# Refining a minibinder against a Corynebacterium GntR regulator

The target is a GntR family transcriptional regulator from Corynebacterium, and the sequence shown may be one domain of it. The binder is a 67-residue minibinder.

Target sequence: MSALDTFERPTLKGSAEALIRKALLDGSMRPGEIYSANALSSSLKISNSPVREAMMSLADRGLLEPVRNRGFRVVEMSPKDRQEVYDLRRLIEVEAVQRVAMAGVSEAVGDRLQQLAQRTVDILEQVSEGDIFDYLEADHDFHMYLISQVGNARWTRLVGQLRDQSRINGAYIHLREKGLLMQSAREHLELVDAIIGRDGQRAADVMVRHLEYARP

Starting binder: ELTAEERFRQKYKNSPEVLSQFNAAKDSFRAAFPGVDDSDLDDPNGPLYDDFLAFLDFVERFYRRFR

Computed backbone of the complex, before any changes:
Amino acid sequence: MSALDTFERPTLKGSAEALIRKALLDGSMRPGEIYSANALSSSLKISNSPVREAMMSLADRGLLEPVRNRGFRVVEMSPKDRQEVYDLRRLIEVEAVQRVAMAGVSEAVGDRLQQLAQRTVDILEQVSEGDIFDYLEADHDFHMYLISQVGNARWTRLVGQLRDQSRINGAYIHLREKGLLMQSAREHLELVDAIIGRDGQRAADVMVRHLEYARP
Amino acid sequence: ELTAEERFRQKYKNSPEVLSQFNAAKDSFRAAFPGVDDSDLDDPNGPLYDDFLAFLDFVERFYRRFR
Repeated sequence: MSALDTFERPTLKGSAEALIRKALLDGSMRPGEIYSANALSSSLKISNSPVREAMMSLADRGLLEPVRNRGFRVVEMSPKDRQEVYDLRRLIEVEAVQRVAMAGVSEAVGDRLQQLAQRTVDILEQVSEGDIFDYLEADHDFHMYLISQVGNARWTRLVGQLRDQSRINGAYIHLREKGLLMQSAREHLELVDAIIGRDGQRAADVMVRHLEYARP
Repeated sequence: ELTAEERFRQKYKNSPEVLSQFNAAKDSFRAAFPGVDDSDLDDPNGPLYDDFLAFLDFVERFYRRFR
């Protein structure tokens, strides 16, 4: 009897969450507009429940605001909001990388960090028409794996939320036009080197420089 | 003969936004059945094939709604 004979049927909640998150980050879902879970599920010809659950999860992450009896409003980040998110990101992400470096990582973790960091460089070297959001997701995967090595699930979840909030409404599209992405990708490799070398101060210094691209 | 995913990718080979949406959503779709490879999802005789086709349709409808 194969593992397939005992699986549970999937829901589309996770896929809906991933697609809606992408649309919020790239701006396809307009800032300040209200979207009904009922209307959206009807237009997508799927049941309401997975869409509503996805939208609730994204609201818990600060990307949507529930509006009583109307649905969910796309969050608009003011300059003050973006500064507040940046201040918190700098505080907790710099501390996290410093702690991970000082504690050291196993060979397997170091190899995975190197692999994820190299992937961000490789995506950009595939040059011609790579979607900037593919790069931003690879960047996100690298940083979230690194942060998770602190061993504090609440810390990891908070960083994830702040990172998504910093990206909402297409906030980072300009980085491609300025040619800054390759420098940022190479900084991932510098971070891994510092972590493998157990150099906490160097990891912190690289991370401070690395976050300057996110300064509003 | 092309698999369902290969037909989808061929249909949208000149539509990088659709392929990006597909990639983003597929990781989450696969997370619902740990231990299942892509060949098992895309097996016309497999128990997950109708679910996989529904997933492809959903990605396509999402793109049309938000393009």

The site on the target is mostly helical. It includes the hydrophobic Leu12, Leu19, Ile20, Met29, Tyr35, Leu40, Leu44 and Ile46, along with the charged Arg9, Lys22, Asp26, Lys45, Asp131 and Asp134. The binder faces it mainly with helices 2 and 4.

Every structure and binding outcome here is computed, and none is measured. Each candidate adds binder substitutions to the current lead, initially the starting design, and is compared with that lead.

## Candidate 1: F66V

If F66V is engineered into this binder, the target is predicted to find it a far looser partner. Binder Phe66, in the loop after helix 4, rests against target Met29, Tyr35 and Leu40. With valine, no reliable complex emerges, perhaps because the short side chain cannot cover this patch as the ring does. Phe66 stays.

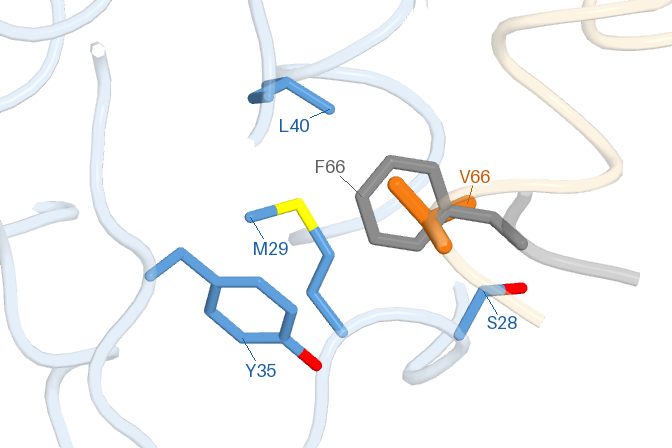
F66V beside target Ser28, Met29, Tyr35 and Leu40, with the old side chain gray, the new one orange and target residues blue. Only one of the repeated predictions is pictured each time, with dashes for its possible hydrogen bonds; only those that persist from model to model count as bonds in the text.

## Candidate 2: A25Y, D51Q

If A25Y and D51Q are made, binding is expected to be much poorer. Binder Ala25, in helix 2, nestles against target Ser15 and Leu19, with a backbone hydrogen bond to Ser15. Binder Asp51, in helix 4, forms a salt bridge with target Arg9. The candidate's placement is uncertain, and crowding by tyrosine or loss of the charge could be responsible. Neither substitution is kept.

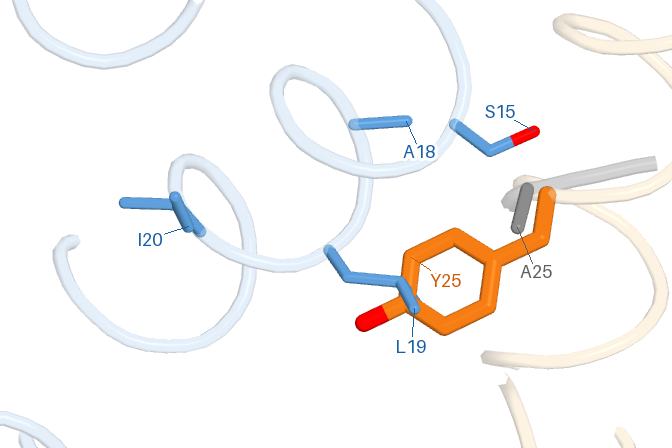
A25Y, laid onto the earlier design's pose, near target Ser15, Ala18, Leu19 and Ile20.

## Candidate 3: D51S

The predicted effect of D51S on target engagement is a large reduction. Here binder Asp51 changes alone, and again no dependable binding arrangement appears. Serine is short and neutral and cannot form a salt bridge with target Arg9, which suggests that this charge pair helps position the binder. Asp51 stays.

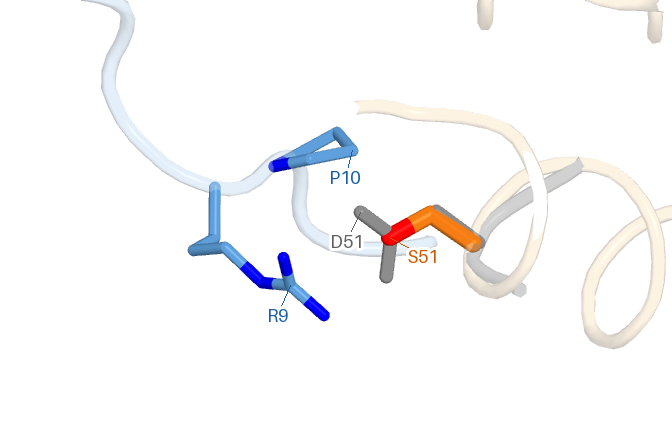
D51S, laid onto the earlier design's pose, near target Arg9 and Pro10.

## Candidate 4: F58L

Computed for F58L: tighter binding to the target. Binder Phe58, in helix 4, sits among target Leu12, Ser15, Ala16, Leu19, Leu44 and Ile46. Leucine keeps all of these neighbours except Ala16, while binder Ala25 loses its hydrogen bond to target Ser15. The contacts alone do not explain the gain, though a smaller hydrophobic side chain may fit the pocket more comfortably. This candidate becomes the current lead.

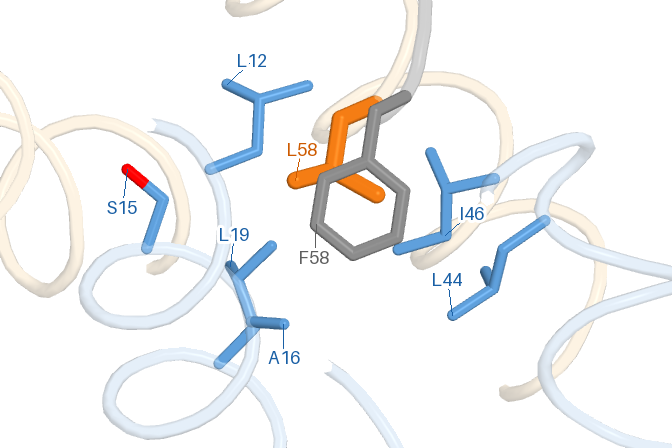
F58L among target Leu12, Ser15, Ala16, Leu19, Leu44 and Ile46.

## Candidate 5: F29K

With F29K in place, the target is predicted to be engaged far worse than by the current lead. Binder Phe29, in helix 2, lies against target Leu12, whereas lysine finds no lasting partner. Binder Leu58 also loses target Leu12, and binder Ala25 loses target Ser15.

New contacts, from binder Ser28 to the target Gly14 backbone and binder Leu48 to target Phe7, do not compensate. A charge at this position probably disturbs the surrounding hydrophobic packing, and Phe29 stays.

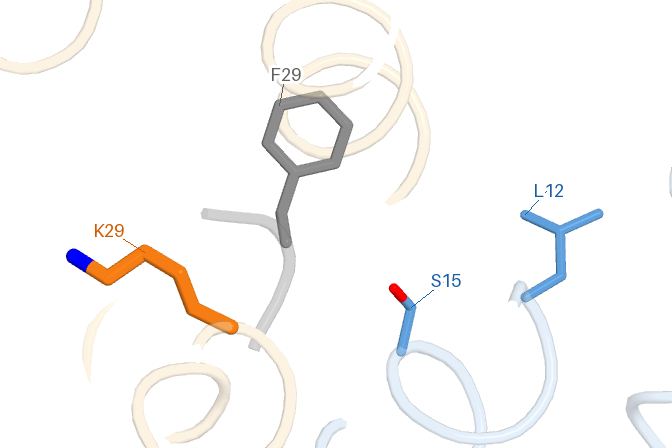
F29K near target Leu12 and Ser15.

## Candidate 6: Q21G, S28D, F55N, V59A

If Q21G, S28D, F55N and V59A are introduced, the target is expected to find the binder a much looser partner. In helix 2, binder Gln21 contacts target Leu19 and Lys22, and binder Ser28 meets target Gly14. In helix 4, binder Phe55 touches target Ser15, and binder Val59 grazes target Leu19.

The candidate cannot be placed with confidence. The set removes hydrophobic surface and adds a helix-weakening glycine, but no single cause can be picked out. The lead is unchanged.

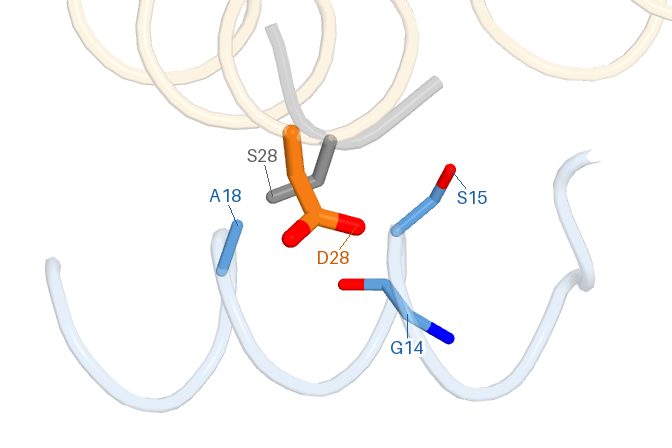
S28D near target Gly14, Ser15 and Ala18.

## Candidate 7: A24S, F29K, D50Y, D51L

If A24S, F29K, D50Y and D51L are made, modelled binding is likely to be far poorer. Binder Ala24, in helix 2, contacts target Lys22 and Phe133, and binder Asp50, in helix 4, only brushes target Arg9. The candidate has no well-defined position on the target. It repeats F29K and removes the Asp51 charge, each costly alone, so it says little about A24S or D50Y. The set is dropped.

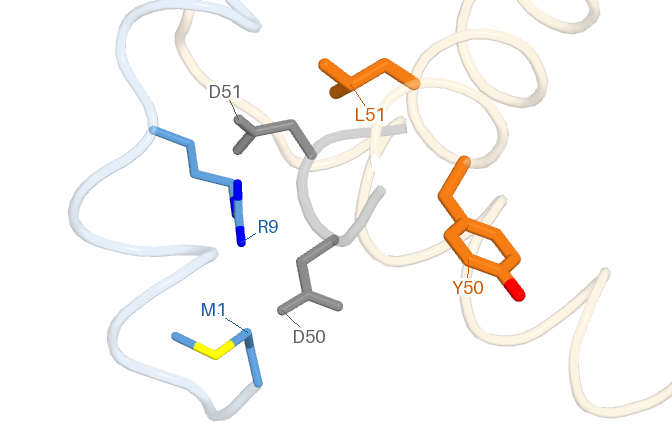
D51L and D50Y, laid onto the earlier design's pose, near target Met1 and Arg9.

## Candidate 8: L58E

The computed effect of L58E is sharply reduced target engagement. Binder Leu58 is surrounded by target Leu12, Ser15, Leu19, Leu44 and Ile46, and with glutamate no reliable complex forms. Burying a carboxylate in so oily a pocket would strip away its water and offer little in return. Leu58 stays.

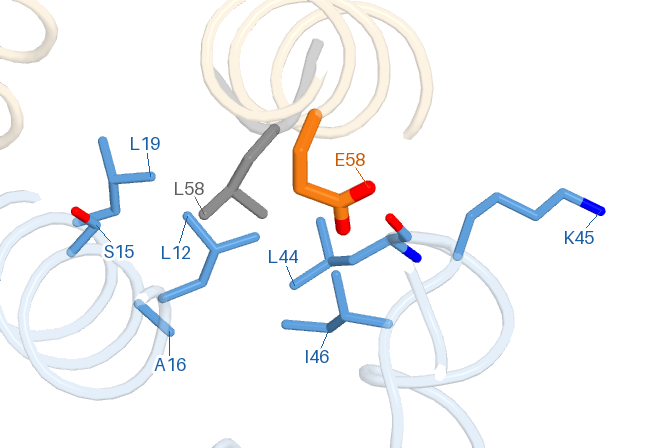
L58E, laid onto the earlier design's pose, near target Leu12, Leu19, Leu44 and Ile46.

## Candidate 9: A25Y, F29Y

Computed for A25Y with F29Y: much weaker binding. Binder Ala25 sits close against target Ser15 and Leu19, and binder Phe29 against target Leu12. The double tyrosine variant has no trustworthy placement. There may be no room for a ring at position 25, or the added hydroxyl at 29 may be unwelcome. Neither is kept.

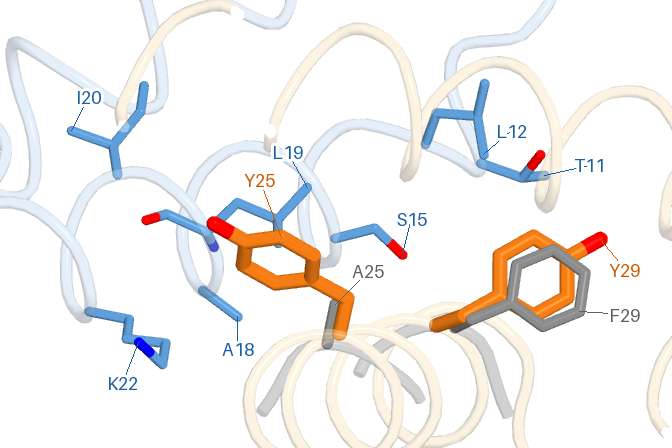
A25Y and F29Y, laid onto the earlier design's pose, near target Leu12, Ser15, Ala18 and Leu19.

## Candidate 10: P16R, A25R, L58H, R61H

With P16R, A25R, L58H and R61H in place, predicted engagement is far worse than the current lead's. Binder Pro16, in helix 2, has no persistent target contact, while binder Arg61, in helix 4, lies along target Leu44 and Lys45. The candidate's position is unresolved. Bulk at Ala25 and polarity in the Leu58 pocket are plausible causes, though neither is isolated. The lead is unchanged.

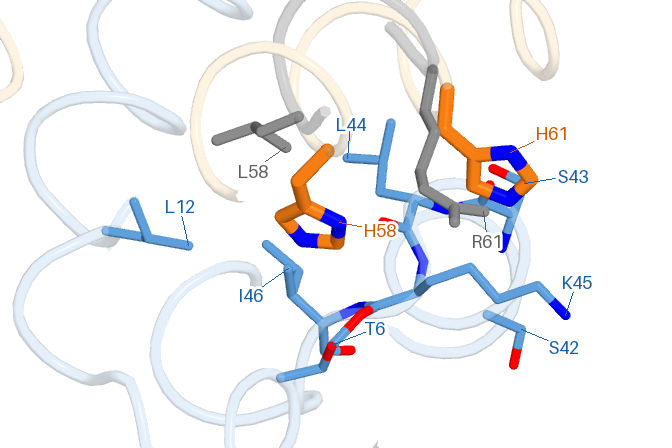
L58H and R61H, laid onto the earlier design's pose, near target Leu12, Leu44, Lys45 and Ile46.

## Candidate 11: Q21L, S28D, R30F, Y63W

If Q21L, S28D, R30F and Y63W are engineered in, the target is predicted to find the binder a looser partner. Binder Leu21 keeps the glutamine's contacts with target Leu19 and Lys22, while binder position 28 shifts from target Gly14 to Ala18. Binder positions 30 and 63, in helices 2 and 4, have no regular target partner before or after. Binder Glu17 even moves away from the like charge of target Asp26, so the contacts offer no clear explanation. The set is dropped.

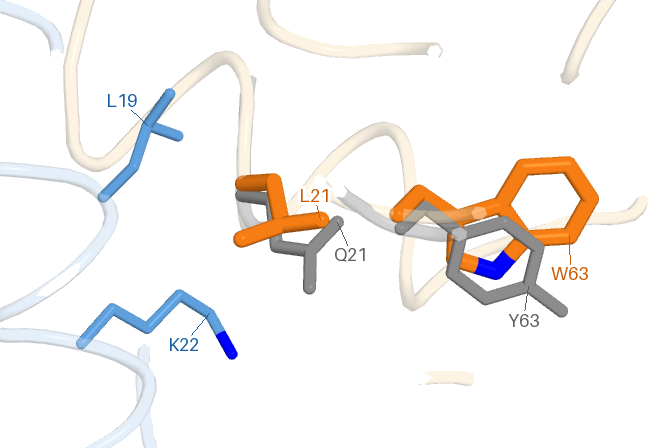
Q21L and Y63W, with target Leu19 and Lys22.

## Candidate 12: R61N

If R61N is made, binding is expected to be better. Asparagine keeps binder Arg61's contacts with target Leu44 and Lys45 and adds a hydrogen bond to the Leu44 backbone. Binder Arg65 also comes to rest against target Ser43. The neutral amide probably helps both by bonding and by removing a positive charge near target Lys45. This becomes the current lead.

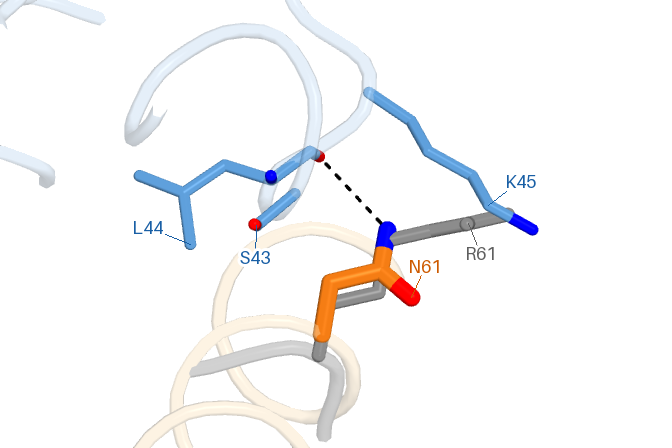
R61N beside target Ser43, Leu44 and Lys45.

## Candidate 13: R65E

The modelled effect of R65E leaves target engagement comparable to the current lead's. At this helix 4 position, glutamate keeps the contact with target Ser43 and adds a hydrogen bond to it. The position appears to tolerate either charge, and the new bond may merely replace one to water. Arg65 stays.

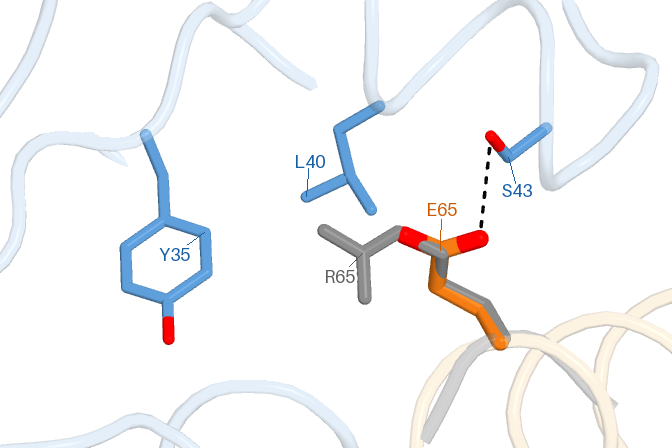
R65E near target Tyr35, Leu40 and Ser43.

## Candidate 14: Q21M, F33N, L48M, L58F

Computed for Q21M, F33N, L48M and L58F together: weaker binding. Binder Met21 still meets target Leu19 and Lys22. In the loop after helix 2, Asn33 keeps target Pro10 but loses the phenylalanine's contact with target Phe7. Met48, in helix 4, firms up a faint contact with target Pro10, and Phe58 adds target Ile46 to its neighbours.

Elsewhere, binder Phe55 gains target Leu12 and binder Phe66 gains target Ser28, while binder Arg65 loses target Ser43. The result agrees with the earlier preference for Leu58, but the other substitutions may contribute. None is kept.

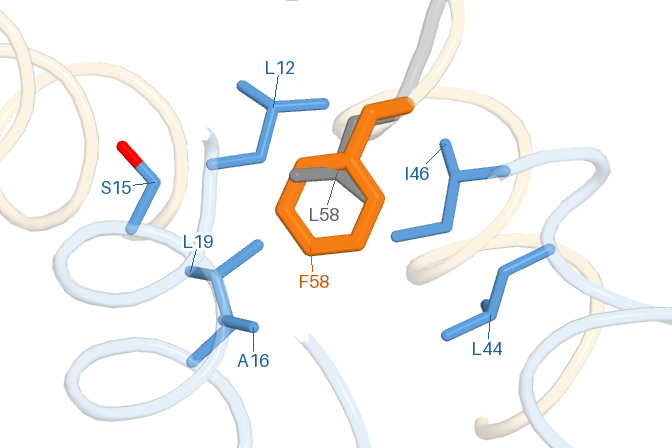
L58F among target Leu12, Ser15, Ala16, Leu19, Leu44 and Ile46.

## Candidate 15: S20D, F29S, V59W, F66H

With S20D, F29S, V59W and F66H in place, the target is predicted to be engaged far worse. Binder Ser20, in helix 2, hydrogen bonds to target Asp131 and Asp134, which would probably repel an aspartate. Histidine makes the Phe66 contact more polar. Binder Phe29 and Val59 only skim target Ser15 and Leu19, respectively, but resizing them could upset the binder's own packing. No convincing complex emerges, the causes cannot be separated, and the lead is unchanged.

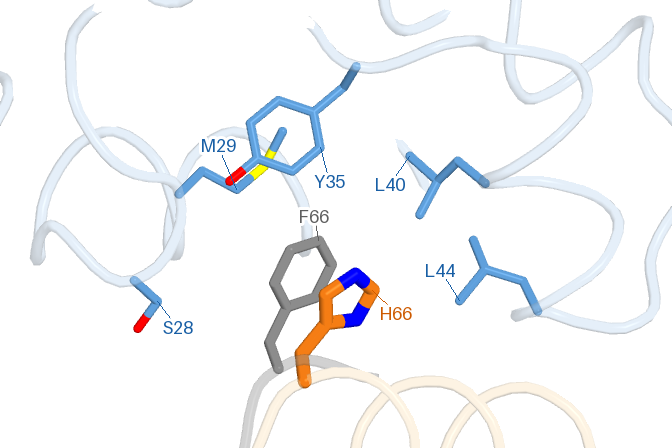
F66H, laid onto the earlier design's pose, near target Ser28, Met29, Tyr35, Leu40 and Leu44.

## Candidate 16: Q21N, F33W

If Q21N and F33W are engineered in, the target is expected to find the binder a tighter partner. Binder Asn21 keeps the contacts with target Leu19 and Lys22 and adds a hydrogen bond to Lys22. Binder Trp33 gives up target Phe7 and Pro10 and only grazes Thr11.

Binder Pro16 gains target Gly130 and binder Phe66 gains target Ser28, while binder Leu58 loses target Ala16. The hydrogen bond is a plausible source of the gain, but neither substitution is tested alone. Both enter the current lead.

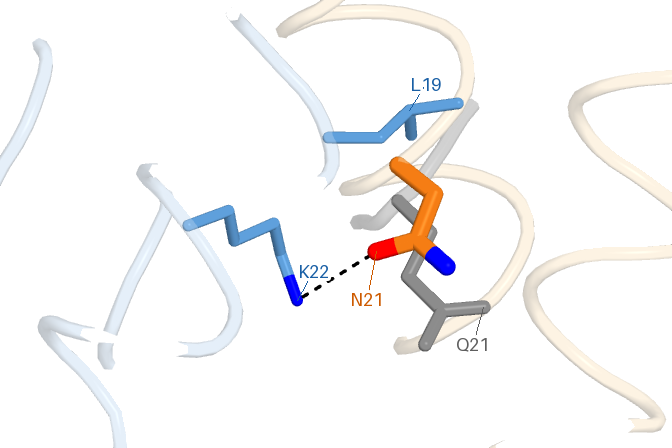
Q21N beside target Leu19 and Lys22.

## Candidate 17: F62L

If F62L is made, predicted binding is poorer. Binder Phe62, in helix 4, spans target Leu19, Ile20, Ala23 and Leu44, whereas leucine reaches only Leu19 and Leu44. Binder Ser20 also loses its packing against target Asp131. New contacts from binder Asn23 to target Asp134, and binder Ala24 to target Lys22 and Phe133, do not make up the difference. Unlike position 58, this one seems to need the ring's reach, and Phe62 stays.

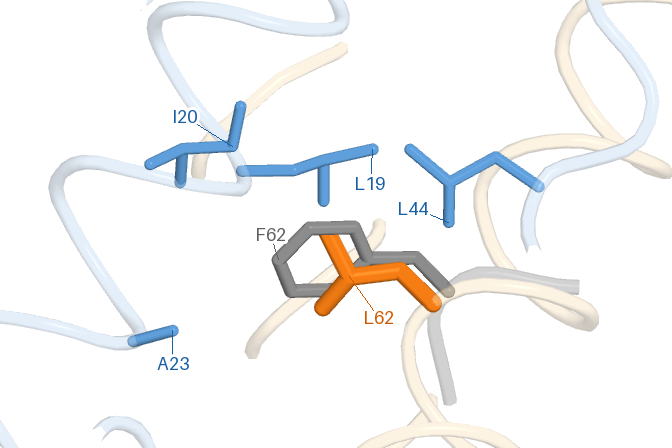
F62L among target Leu19, Ile20, Ala23 and Leu44.

## Candidate 18: S15N, E17K, N23R, F55M

The predicted effect of S15N, E17K, N23R and F55M is improved target engagement. In helix 2, binder Lys17 replaces a glutamate that sat near target Asp26, and it hydrogen bonds to target Ser28. Binder Arg23 turns a marginal contact with target Asp134 into a salt bridge.

Binder loop position 15 stays clear of the target, and Met55 only brushes target Leu12 and Ser15, where phenylalanine rested on Ser15. Binder Leu58 regains target Ala16, while binder Arg65 loses target Ser43. Better charge matching is a likely explanation, though no substitution is isolated. All four are carried forward.

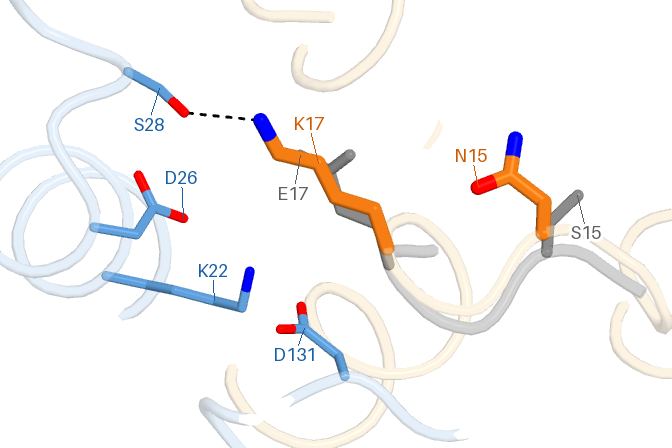
E17K and S15N, with target Lys22, Asp26, Ser28 and Asp131.

## The resulting design

Candidate 18 is the best design overall, combining S15N, E17K, Q21N, N23R, F33W, F55M, F58L and R61N. It is predicted to bind far better than the starting design, with a confidently modelled interface in which binder Trp33 lies against target Arg9.

Final binder: ELTAEERFRQKYKNNPKVLSNFRAAKDSFRAAWPGVDDSDLDDPNGPLYDDFLAMLDLVENFYRRFR

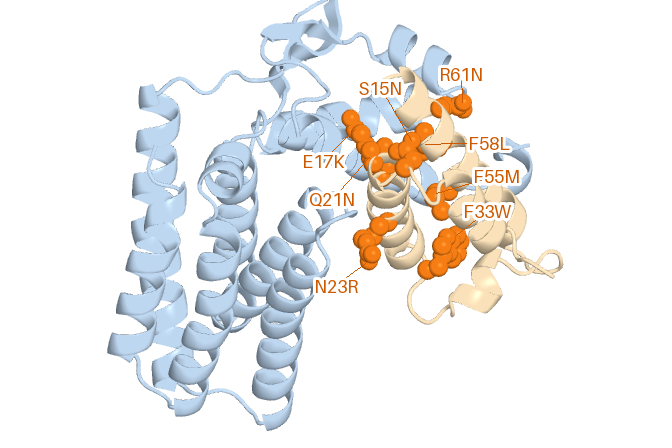
The whole final complex, with the target pale blue, the binder pale orange and side chains that differ from the start as orange spheres.

## What this target wants from a binder

The predictions favor a hydrophobic ridge along binder helix 4 and the loop after it, with each side chain sized to its place. Leucine suits position 58, in the pocket lined by target Leu12, Leu19, Leu44 and Ile46. Phenylalanine is preferred at 62, reaching target Ile20 and Ala23, and at 66, covering target Met29, Tyr35 and Leu40. Phe29 is also worth keeping, perhaps for supporting the nearby packing.

Around this core, they favor matched polar partners: binder Asp51 for target Arg9, and binder Asn61 for the target Leu44 backbone. On evidence from grouped substitutions only, they also favor a small residue at binder position 25, Asn21 facing target Lys22, and Lys17, Ser20 and Arg23 near the target's acidic Asp26, Asp131 and Asp134. Binder position 65 accepts either charge.

The predictions argue against a charge at binder position 29 or 58, a smaller side chain at 62 or 66, and loss of the acid at 51. Bulk at 25 and an acid at 20 are suspect too, although neither is tested alone.